Q: The target is large ribosomal subunit protein eL22, from Bilateria: MAPMKKPVAKGGKKKKQVLKFTLDCTHPVEDGIMDAANFEQFLQERIKVNGKAGNLGGGVVTIERSKSKITVTSEVPFSKRYLKYLTKKYLKKNNLRDWLRVVANSKESYELRYFQINQDEEEEEDED

The starting nanobody, numbered sequentially like the target, is: EVQLVESGGGLVQAGGSLRLSCVASGITLSNHFNAWYRQPPGNERDWVATIRRDLTLYADSVKGRFTVSRDNAKNTLYLQMNSLEPEDTATYYCWDKDAKIWGQGTLVTVSS

This is the structural model for those sequences.
């Protein structure tokens, strides 16, 4: 946008699209095996923007937590699958990979769901 | 009727061991998500350990000292507590997530 006043209407790089993804951690957090604030901090430290982690691109990505749900909002291109990848890394770091799957429950959300006993063999396809 | 009944609590000196039991009736614990929690005097209930089939998880404060296990033939959940410390003093509860029930608790007191 830069110095654009009126004549700019054309082909502007309007980053109007705001991407918003949620991670629902309710089940493991309520069961005491996962700390939502710790996970939020992990995401703040690990999300890379333009190859740089730790500063969320100077604010173009924001992370908010409401109870046990974490919302990642991005003003720049940001992959839902990248968020799944980071979530799996967190689960592995915390010895939760054998307990929890990262399941897409909508186009813009993930849920941490326990493996089902009768379905464990069939639902392990969510490997990296 | 569905019940969880804890037992095995008592007074023990620091460094000692206790084994808690949680006997279920009216439900079968096999393959259930079971947990132990504890409530220290005047504090909130804290998670201790969880078991589901052969998978276990422990709170950092008890890792390496406590072991959760289950005997499916006896329909009983266990918590083996070793190297007990005064901060482990609490009422211990078992929980079954699938049935959404708690036991009534068993008191563990660890003296210094």
């Amino acid at each position: 946008m830069a110095p654009m006043k009126k004549p700019v209407a054309k082909g502007g790089k309007k980053k109007k699209q705001v991407l918003k993804f949620t991670l629902d951690c309710t089940h493991p957090v309520e069961d005491g095996i996962m700390d939502a604030a710790n996970f939020e901090q992990f995401l703040q430290e690990r999300i890379k923007v333009n190859g740089k982690a730790g500063n969320l691109g100077g604010g173009v990505v924001t992370i908010e937590r409401s109870k046990s749900k974490i919302t990642v909002t991005s003003e720049v291109p940001f992959s839902k699958r990248y968020l799944k990848y980071l979530t799996k890394k967190y689960l592995k770091k915390n010895n939760l990979r054998d307990w929890l799957r990262v399941v897409a429950n909508s186009k813009e959300s993930y849920e941490l769901r326990y493996f089902q006993i009768n379905q464990d063999e069939e639902e392990e396809e969510d490997e990296d | 009727e569905v019940q969880l009944v804890e037992s095995g609590g008592g007074l023990v000196q620091a460094g000692g061991s206790l084994r808690l039991s949680c006997v279920a009736s009216g439900i079968t614990l096999s393959n259930h998500f079971n947990a132990w929690y504890r409530q220290p005097p005047g504090n909130e209930r804290d998670w201790v350990a969880t078991i589901r089939r052969d998978l276990t998880l422990y709170a950092d404060s008890v890792k390496g000292r406590f072991t959760v296990s289950r005997d499916n033939a006896k329909n009983t959940l266990y918590l083996q507590m070793n190297s007990l410390e005064p901060e482990d003093t609490a009422t211990y509860y078992c929980w079954d997530k699938d049935a959404k029930i708690w036991g009534q608790g068993t008191l563990v007191t660890v003296s210094s």

A: All structures and binding outcomes here are computed, with no experiment to support them.

Q: What does R52Q do? In CDR2, the binder's Arg52 lies against the target's Trp99 and Ile117 and hydrogen-bonds to the backbone of its Phe115.

A: The predicted effect is strongly positive, and this variant becomes the reference, the design to beat. Gln52 keeps both packing contacts but gives up the hydrogen bond. Elsewhere, the binder's Tyr37 gains packing against the target's Asp31 while Lys97 loses it, and the binder's Leu57 reaches the target's Asn95. A shorter, neutral side chain may let the whole face settle more comfortably.

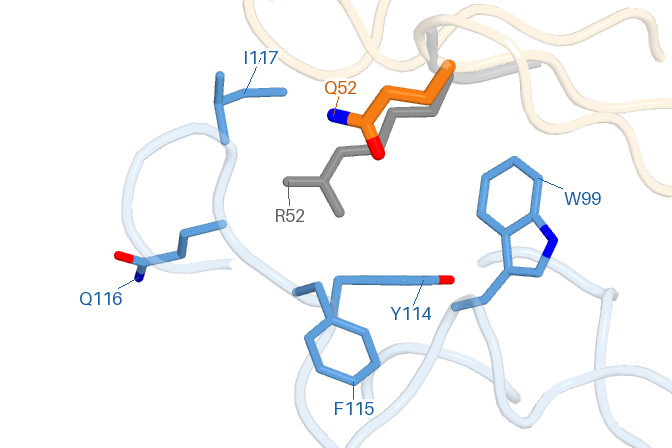
R52Q is shown near the target's Trp99, Phe115 and Ile117, with the old side chain gray, the new one orange and target residues blue. In every panel, a dashed line is a polar contact in that particular model; the discussion ignores those that don't recur across predictions.

Q: What about S30R in CDR1, where the binder's Ser30 has no lasting contact with the target?

A: It outperforms the reference in silico and is carried forward. Arg30 forms no lasting contact either, so contacts do not explain the gain. A loose attraction to the target's acidic tail is possible, but only a guess.

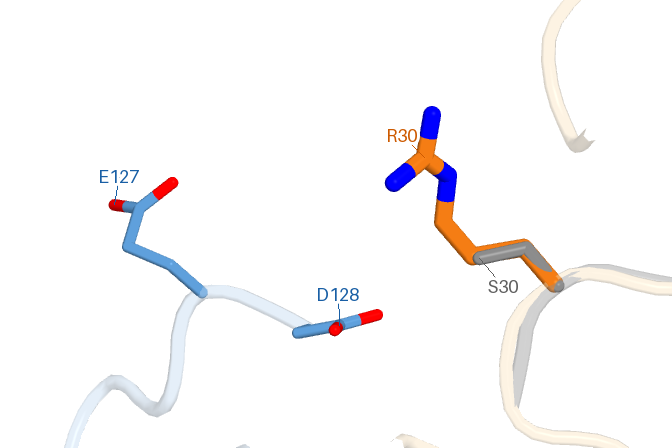
S30R is shown with the target's Glu127 and Asp128, the old binder overlaid on the new pose.

Q: In CDR3, the binder's Lys97 forms a salt bridge with the target's Asp31 and rests against its Tyr114. How does K97H fare?

A: It underperforms badly in silico, so lysine stays. The prediction no longer places the binder reliably. Histidine is shorter and mostly uncharged at neutral pH, so it probably cannot maintain the pairing with aspartate.

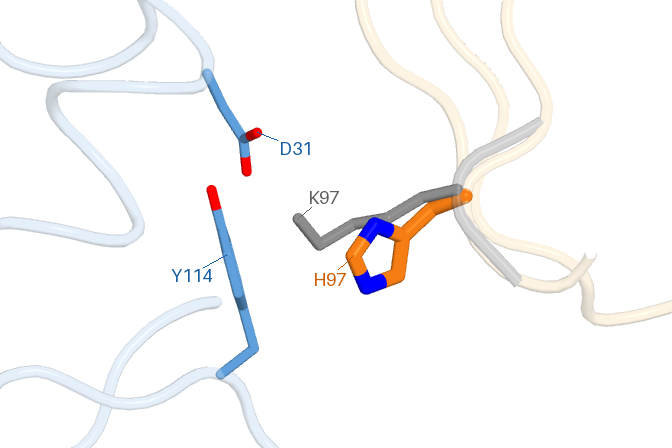
K97H is overlaid on the reference pose beside the target's Asp31 and Tyr114.

Q: The binder's Phe33, in CDR1, touches the target's Trp99 and Tyr114. What happens with F33W?

A: The predicted effect is positive, and the reference now carries R52Q/S30R/F33W. Trp33 keeps both aromatic partners and also reaches the target's Asp31 and Ile33. Its larger ring system seems to fill the space between these parts of the target while preserving the aromatic packing.

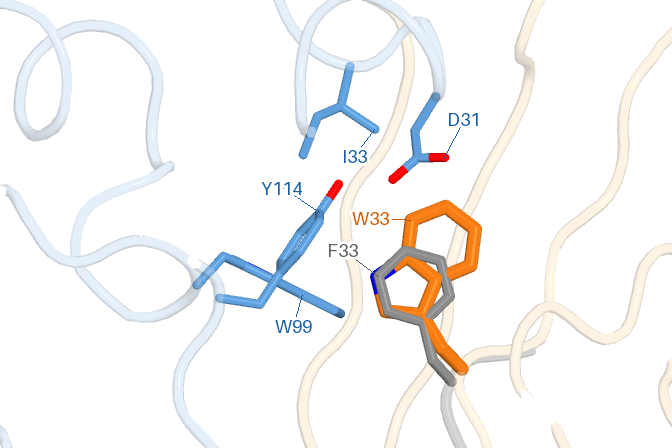
F33W is shown among the target's Asp31, Ile33, Trp99 and Tyr114.

Q: And D54R? The binder's Asp54 sits in CDR2 without a consistent partner on the target.

A: This variant underperforms by a wide margin in silico and is dropped. No dependable pose emerges, which lost contacts cannot account for. Aspartate often stabilizes tight turns, so it may help shape CDR2. Alternatively, a positive charge beside the binder's Arg53 may be unfavorable.

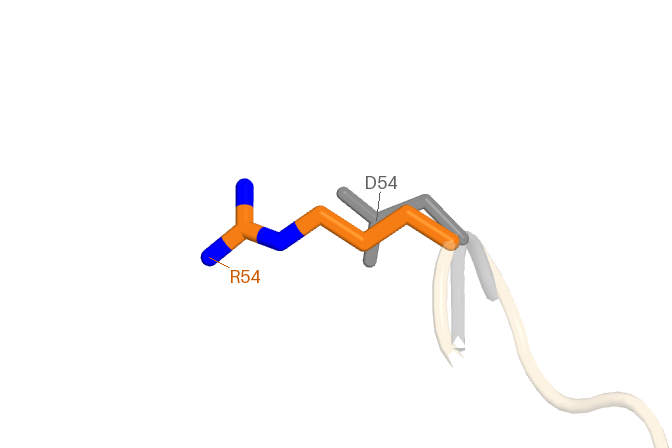
D54R is overlaid on the reference pose, with no target residue near enough to draw.

Q: The binder's Leu55, also in CDR2, packs against Asp98 and Trp99 in a target loop. What does L55T change?

A: The predicted effect is strongly negative, and leucine is kept. Thr55 still touches the target's Trp99 but no longer its Asp98. Shorter and more polar, threonine probably covers too little of this loop.

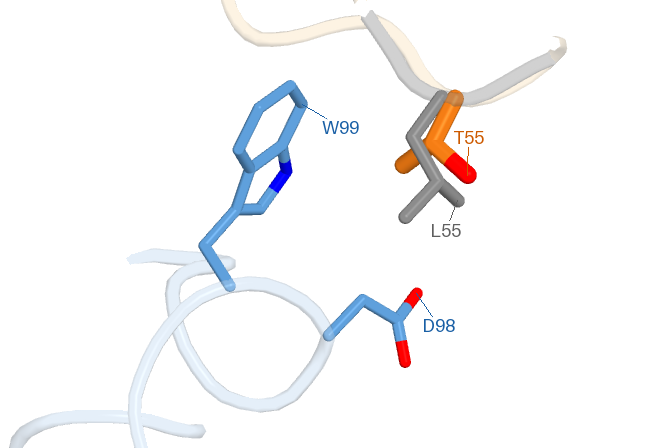
L55T is shown beside the target's Asp98 and Trp99.

Q: What comes of R53P, given that the binder's Arg53 in CDR2 leans on the target's Ile117?

A: In silico it underperforms severely, leaving the reference unchanged. The binder's position becomes uncertain. Proline restricts the backbone and removes its amide hydrogen, either of which could distort the CDR2 turn.

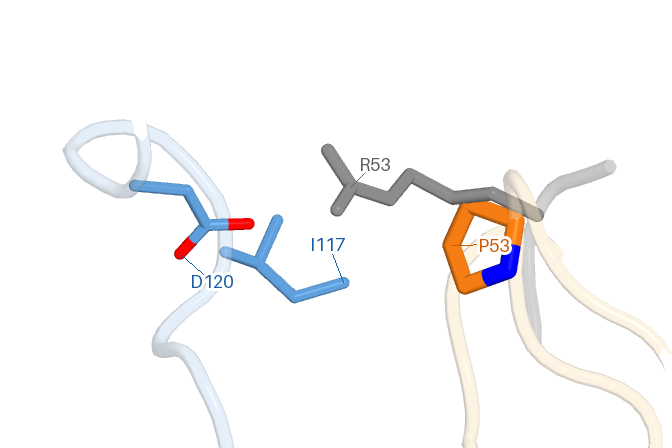
R53P is overlaid on the reference pose near the target's Ile117 and Asp120.

Q: How does R53G compare, removing the side chain that meets the target's Ile117?

A: The predicted effect is roughly neutral, and the reference retains arginine. Gly53 only grazes the target's Ile117, so that packing appears dispensable. This suggests that proline's cost comes from its backbone constraints more than from losing arginine.

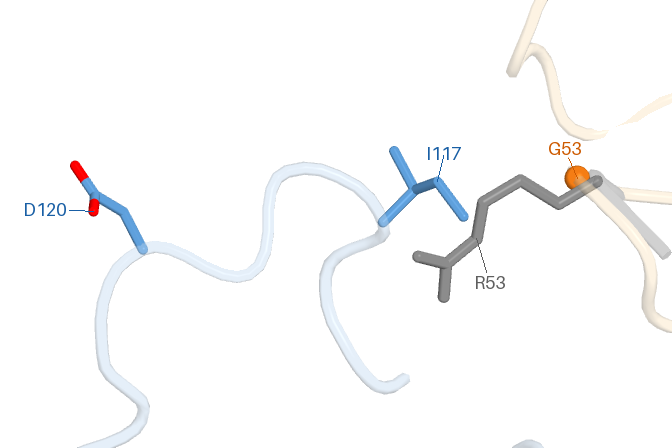
R53G is shown near the target's Ile117 and Asp120.

Q: The binder's Leu57, in CDR2, nestles among the target's Ile33, Asn95, Leu96 and Trp99. What is the result of L57F?

A: A large negative effect is predicted, so Leu57 remains. The variant has no trustworthy docking position. Phenylalanine is hydrophobic too, but its broad, rigid ring probably fits poorly in a hollow that leucine already fills.

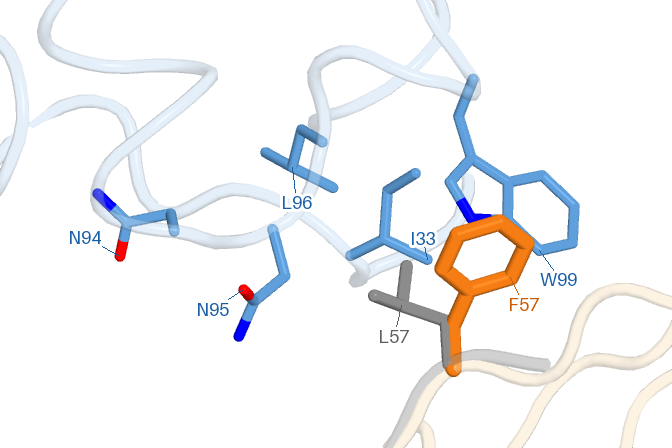
L57F is overlaid on the reference pose among the target's Ile33, Asn95, Leu96 and Trp99.

Q: What about L55F, putting that ring where the binder's leucine meets the target's Asp98 and Trp99?

A: It underperforms heavily in silico and is set aside. The complex cannot be modelled with confidence. A ring might seem a natural partner for tryptophan, but the site may lack room for it in a suitable orientation.

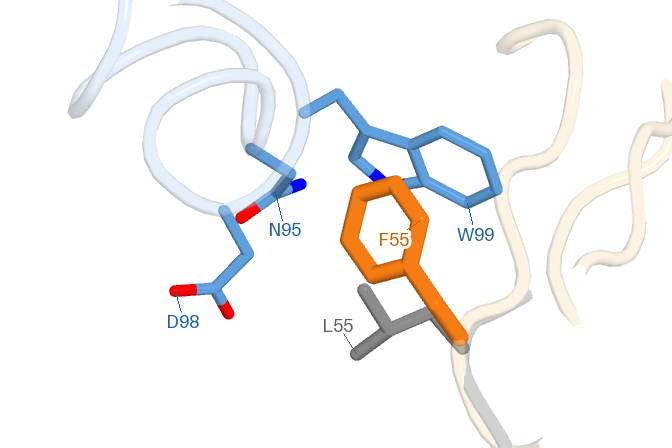
L55F is overlaid on the reference pose near the target's Asn95, Asp98 and Trp99.

Q: And L55V, with a smaller aliphatic side chain in place of the leucine spanning the target's Asp98 and Trp99?

A: The predicted effect is negative, though milder than with threonine, and the reference stands. Val55 likewise keeps the target's Trp99 and loses its Asp98. Since valine and threonine have similar shapes, the comparison suggests that short reach costs something and polarity costs more.

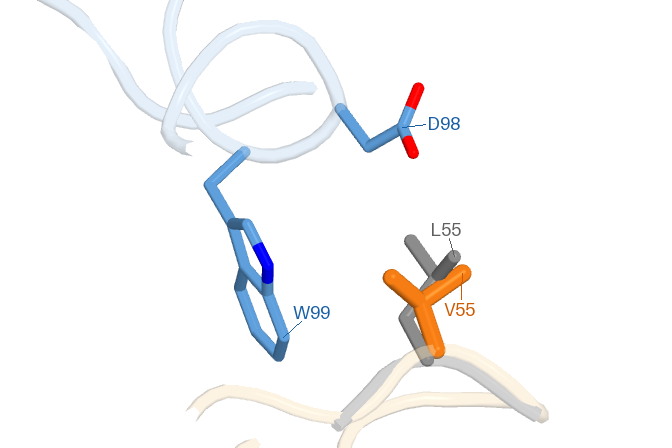
L55V is shown beside the target's Asp98 and Trp99.

Q: How does L55Y do at that same contact with the target's Asp98 and Trp99?

A: This replacement greatly underperforms in silico and is not kept. As with phenylalanine, the pose is unreliable. Tyrosine's hydroxyl could in principle hydrogen-bond to aspartate, but it apparently does not make up for the ring's bulk.

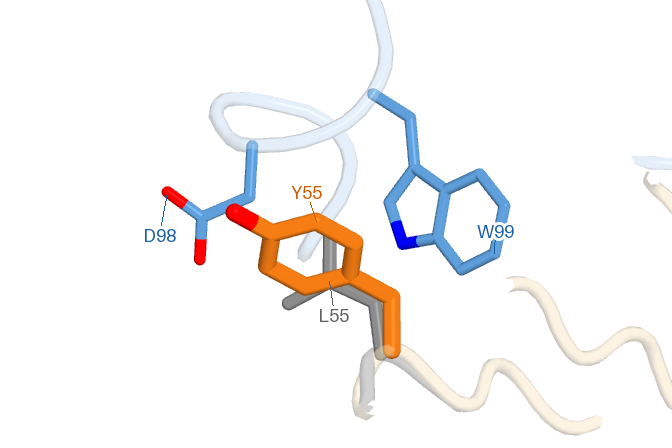
L55Y is overlaid on the reference pose beside the target's Asp98 and Trp99.

Q: The binder's Thr56 in CDR2 only brushes the target's Trp99. What follows from T56I?

A: The predicted effect is sharply negative, so threonine stays. No clear binding arrangement is found, and so faint a contact does little to explain why. Threonine's hydroxyl or smaller size may help the binder hold the neighboring Leu55 and Leu57 in place.

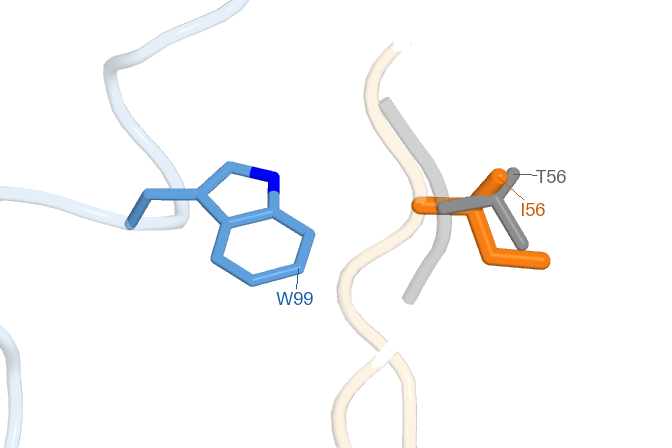
T56I is overlaid on the reference pose near the target's Trp99.

Q: What does L55M do to the binder's leucine contact with the target's Asp98 and Trp99?

A: It performs about level with the reference in silico, and leucine is retained. Met55 touches both target residues. Being nonpolar, flexible and long enough, methionine can probably follow the same surface, which the shorter side chains only partly cover and the rings seem not to fit.

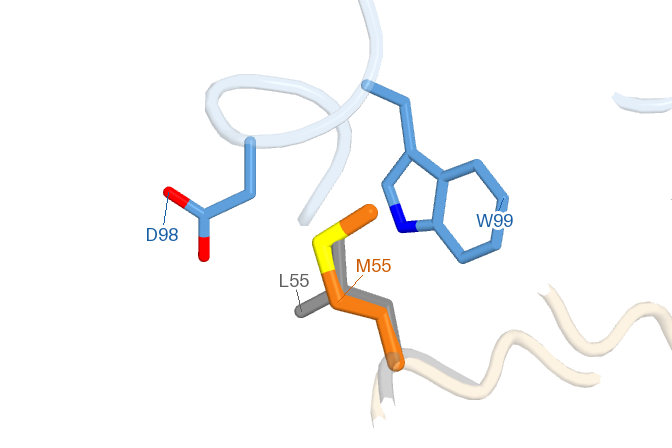
L55M is shown beside the target's Asp98 and Trp99.

Q: At the start of CDR2, the binder's Thr50 sits against the target's Trp99. How does T50R turn out?

A: It underperforms markedly in silico and is discarded. The prediction settles on no convincing pose. Arginine probably crowds the target's tryptophan and brings a charge into a largely nonpolar part of the interface.

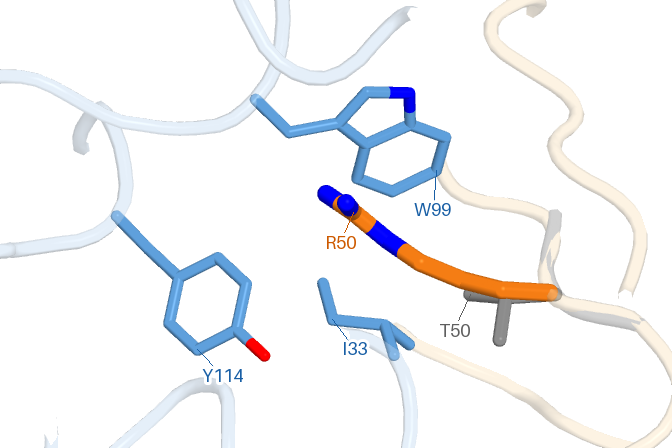
T50R is overlaid on the reference pose near the target's Ile33, Trp99 and Tyr114.

Q: What about I51V? The binder's Ile51, in CDR2, makes only glancing contact with the target's Trp99.

A: Here the predicted effect is strongly negative, and isoleucine remains. Removing a single methylene group leaves the pose in doubt, which the target contacts do not explain. This position usually faces into a nanobody's core, so it may support CDR2 from behind.

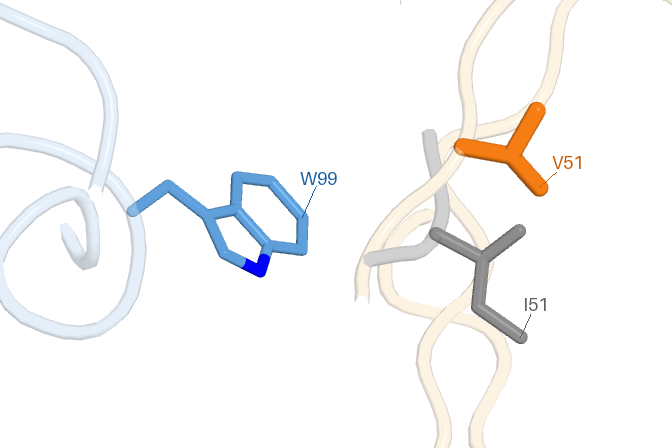
I51V is overlaid on the reference pose near the target's Trp99.

Q: What happens with L57N, where the binder's leucine contacts the target's Ile33, Asn95, Leu96 and Trp99?

A: The variant underperforms by a large margin in silico, so the reference holds. Asn57 hydrogen-bonds to the backbone of the target's Asn95 and still touches its Trp99, but loses the packing on Ile33, Asn95 and Leu96. The new bond apparently cannot repay that loss. Together with phenylalanine, this suggests the site needs both leucine's shape and its hydrophobicity.

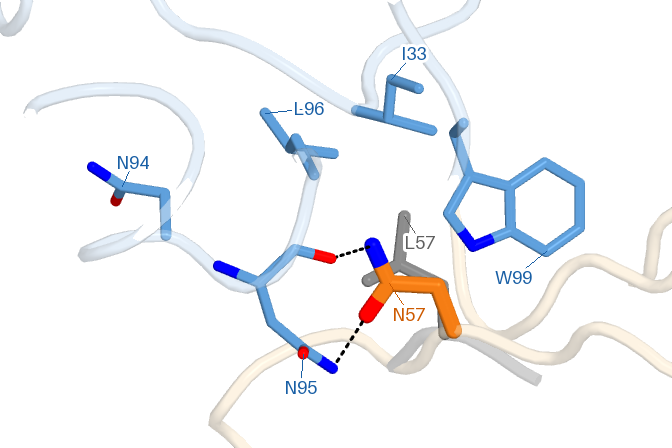
L57N is shown among the target's Ile33, Asn95, Leu96 and Trp99.

Q: Which design is best overall?

A: The one carrying R52Q/S30R/F33W, which far outperforms the starting nanobody in silico and has a confidently predicted interface: EVQLVESGGGLVQAGGSLRLSCVASGITLRNHWNAWYRQPPGNERDWVATIQRDLTLYADSVKGRFTVSRDNAKNTLYLQMNSLEPEDTATYYCWDKDAKIWGQGTLVTVSS

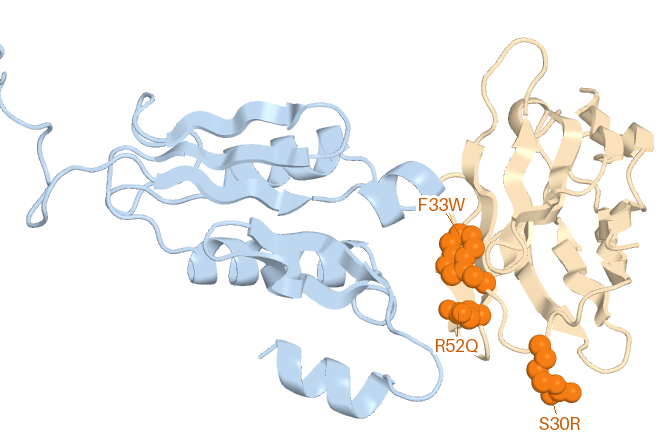
The whole final complex is shown with the target pale blue, the binder pale orange and the side chains that differ from the start as orange spheres.

Q: What does this target want from a binder?

A: The predictions favor close packing around the target's Trp99, supplied by the binder's Trp33, Thr50, Gln52, Leu55 and Leu57. Position 33 does better with tryptophan than phenylalanine, 50 with small threonine than arginine, and 52 with neutral glutamine than arginine. Position 55 suits leucine or methionine, nonpolar and long enough to reach the target's Asp98, while 57 suits leucine.

Alongside that patch, the target's Asp31 takes a salt bridge from the binder's Lys97 and a backbone hydrogen bond from its Tyr37. The binder's Trp47 covers the target's Gly32 and Ile33, and its Asn31 meets the target's Ile117, though neither of these nor Tyr37 is varied. Arginine is favored over serine at binder position 30, for unclear reasons.

The predictions disfavor aromatic rings or small polar side chains at binder positions 55 and 57, valine at 55, and histidine at 97. Position 53 tolerates glycine but not proline. They also favor keeping the binder's Ile51, Asp54 and Thr56, which hardly meet the target but may hold CDR2 in shape.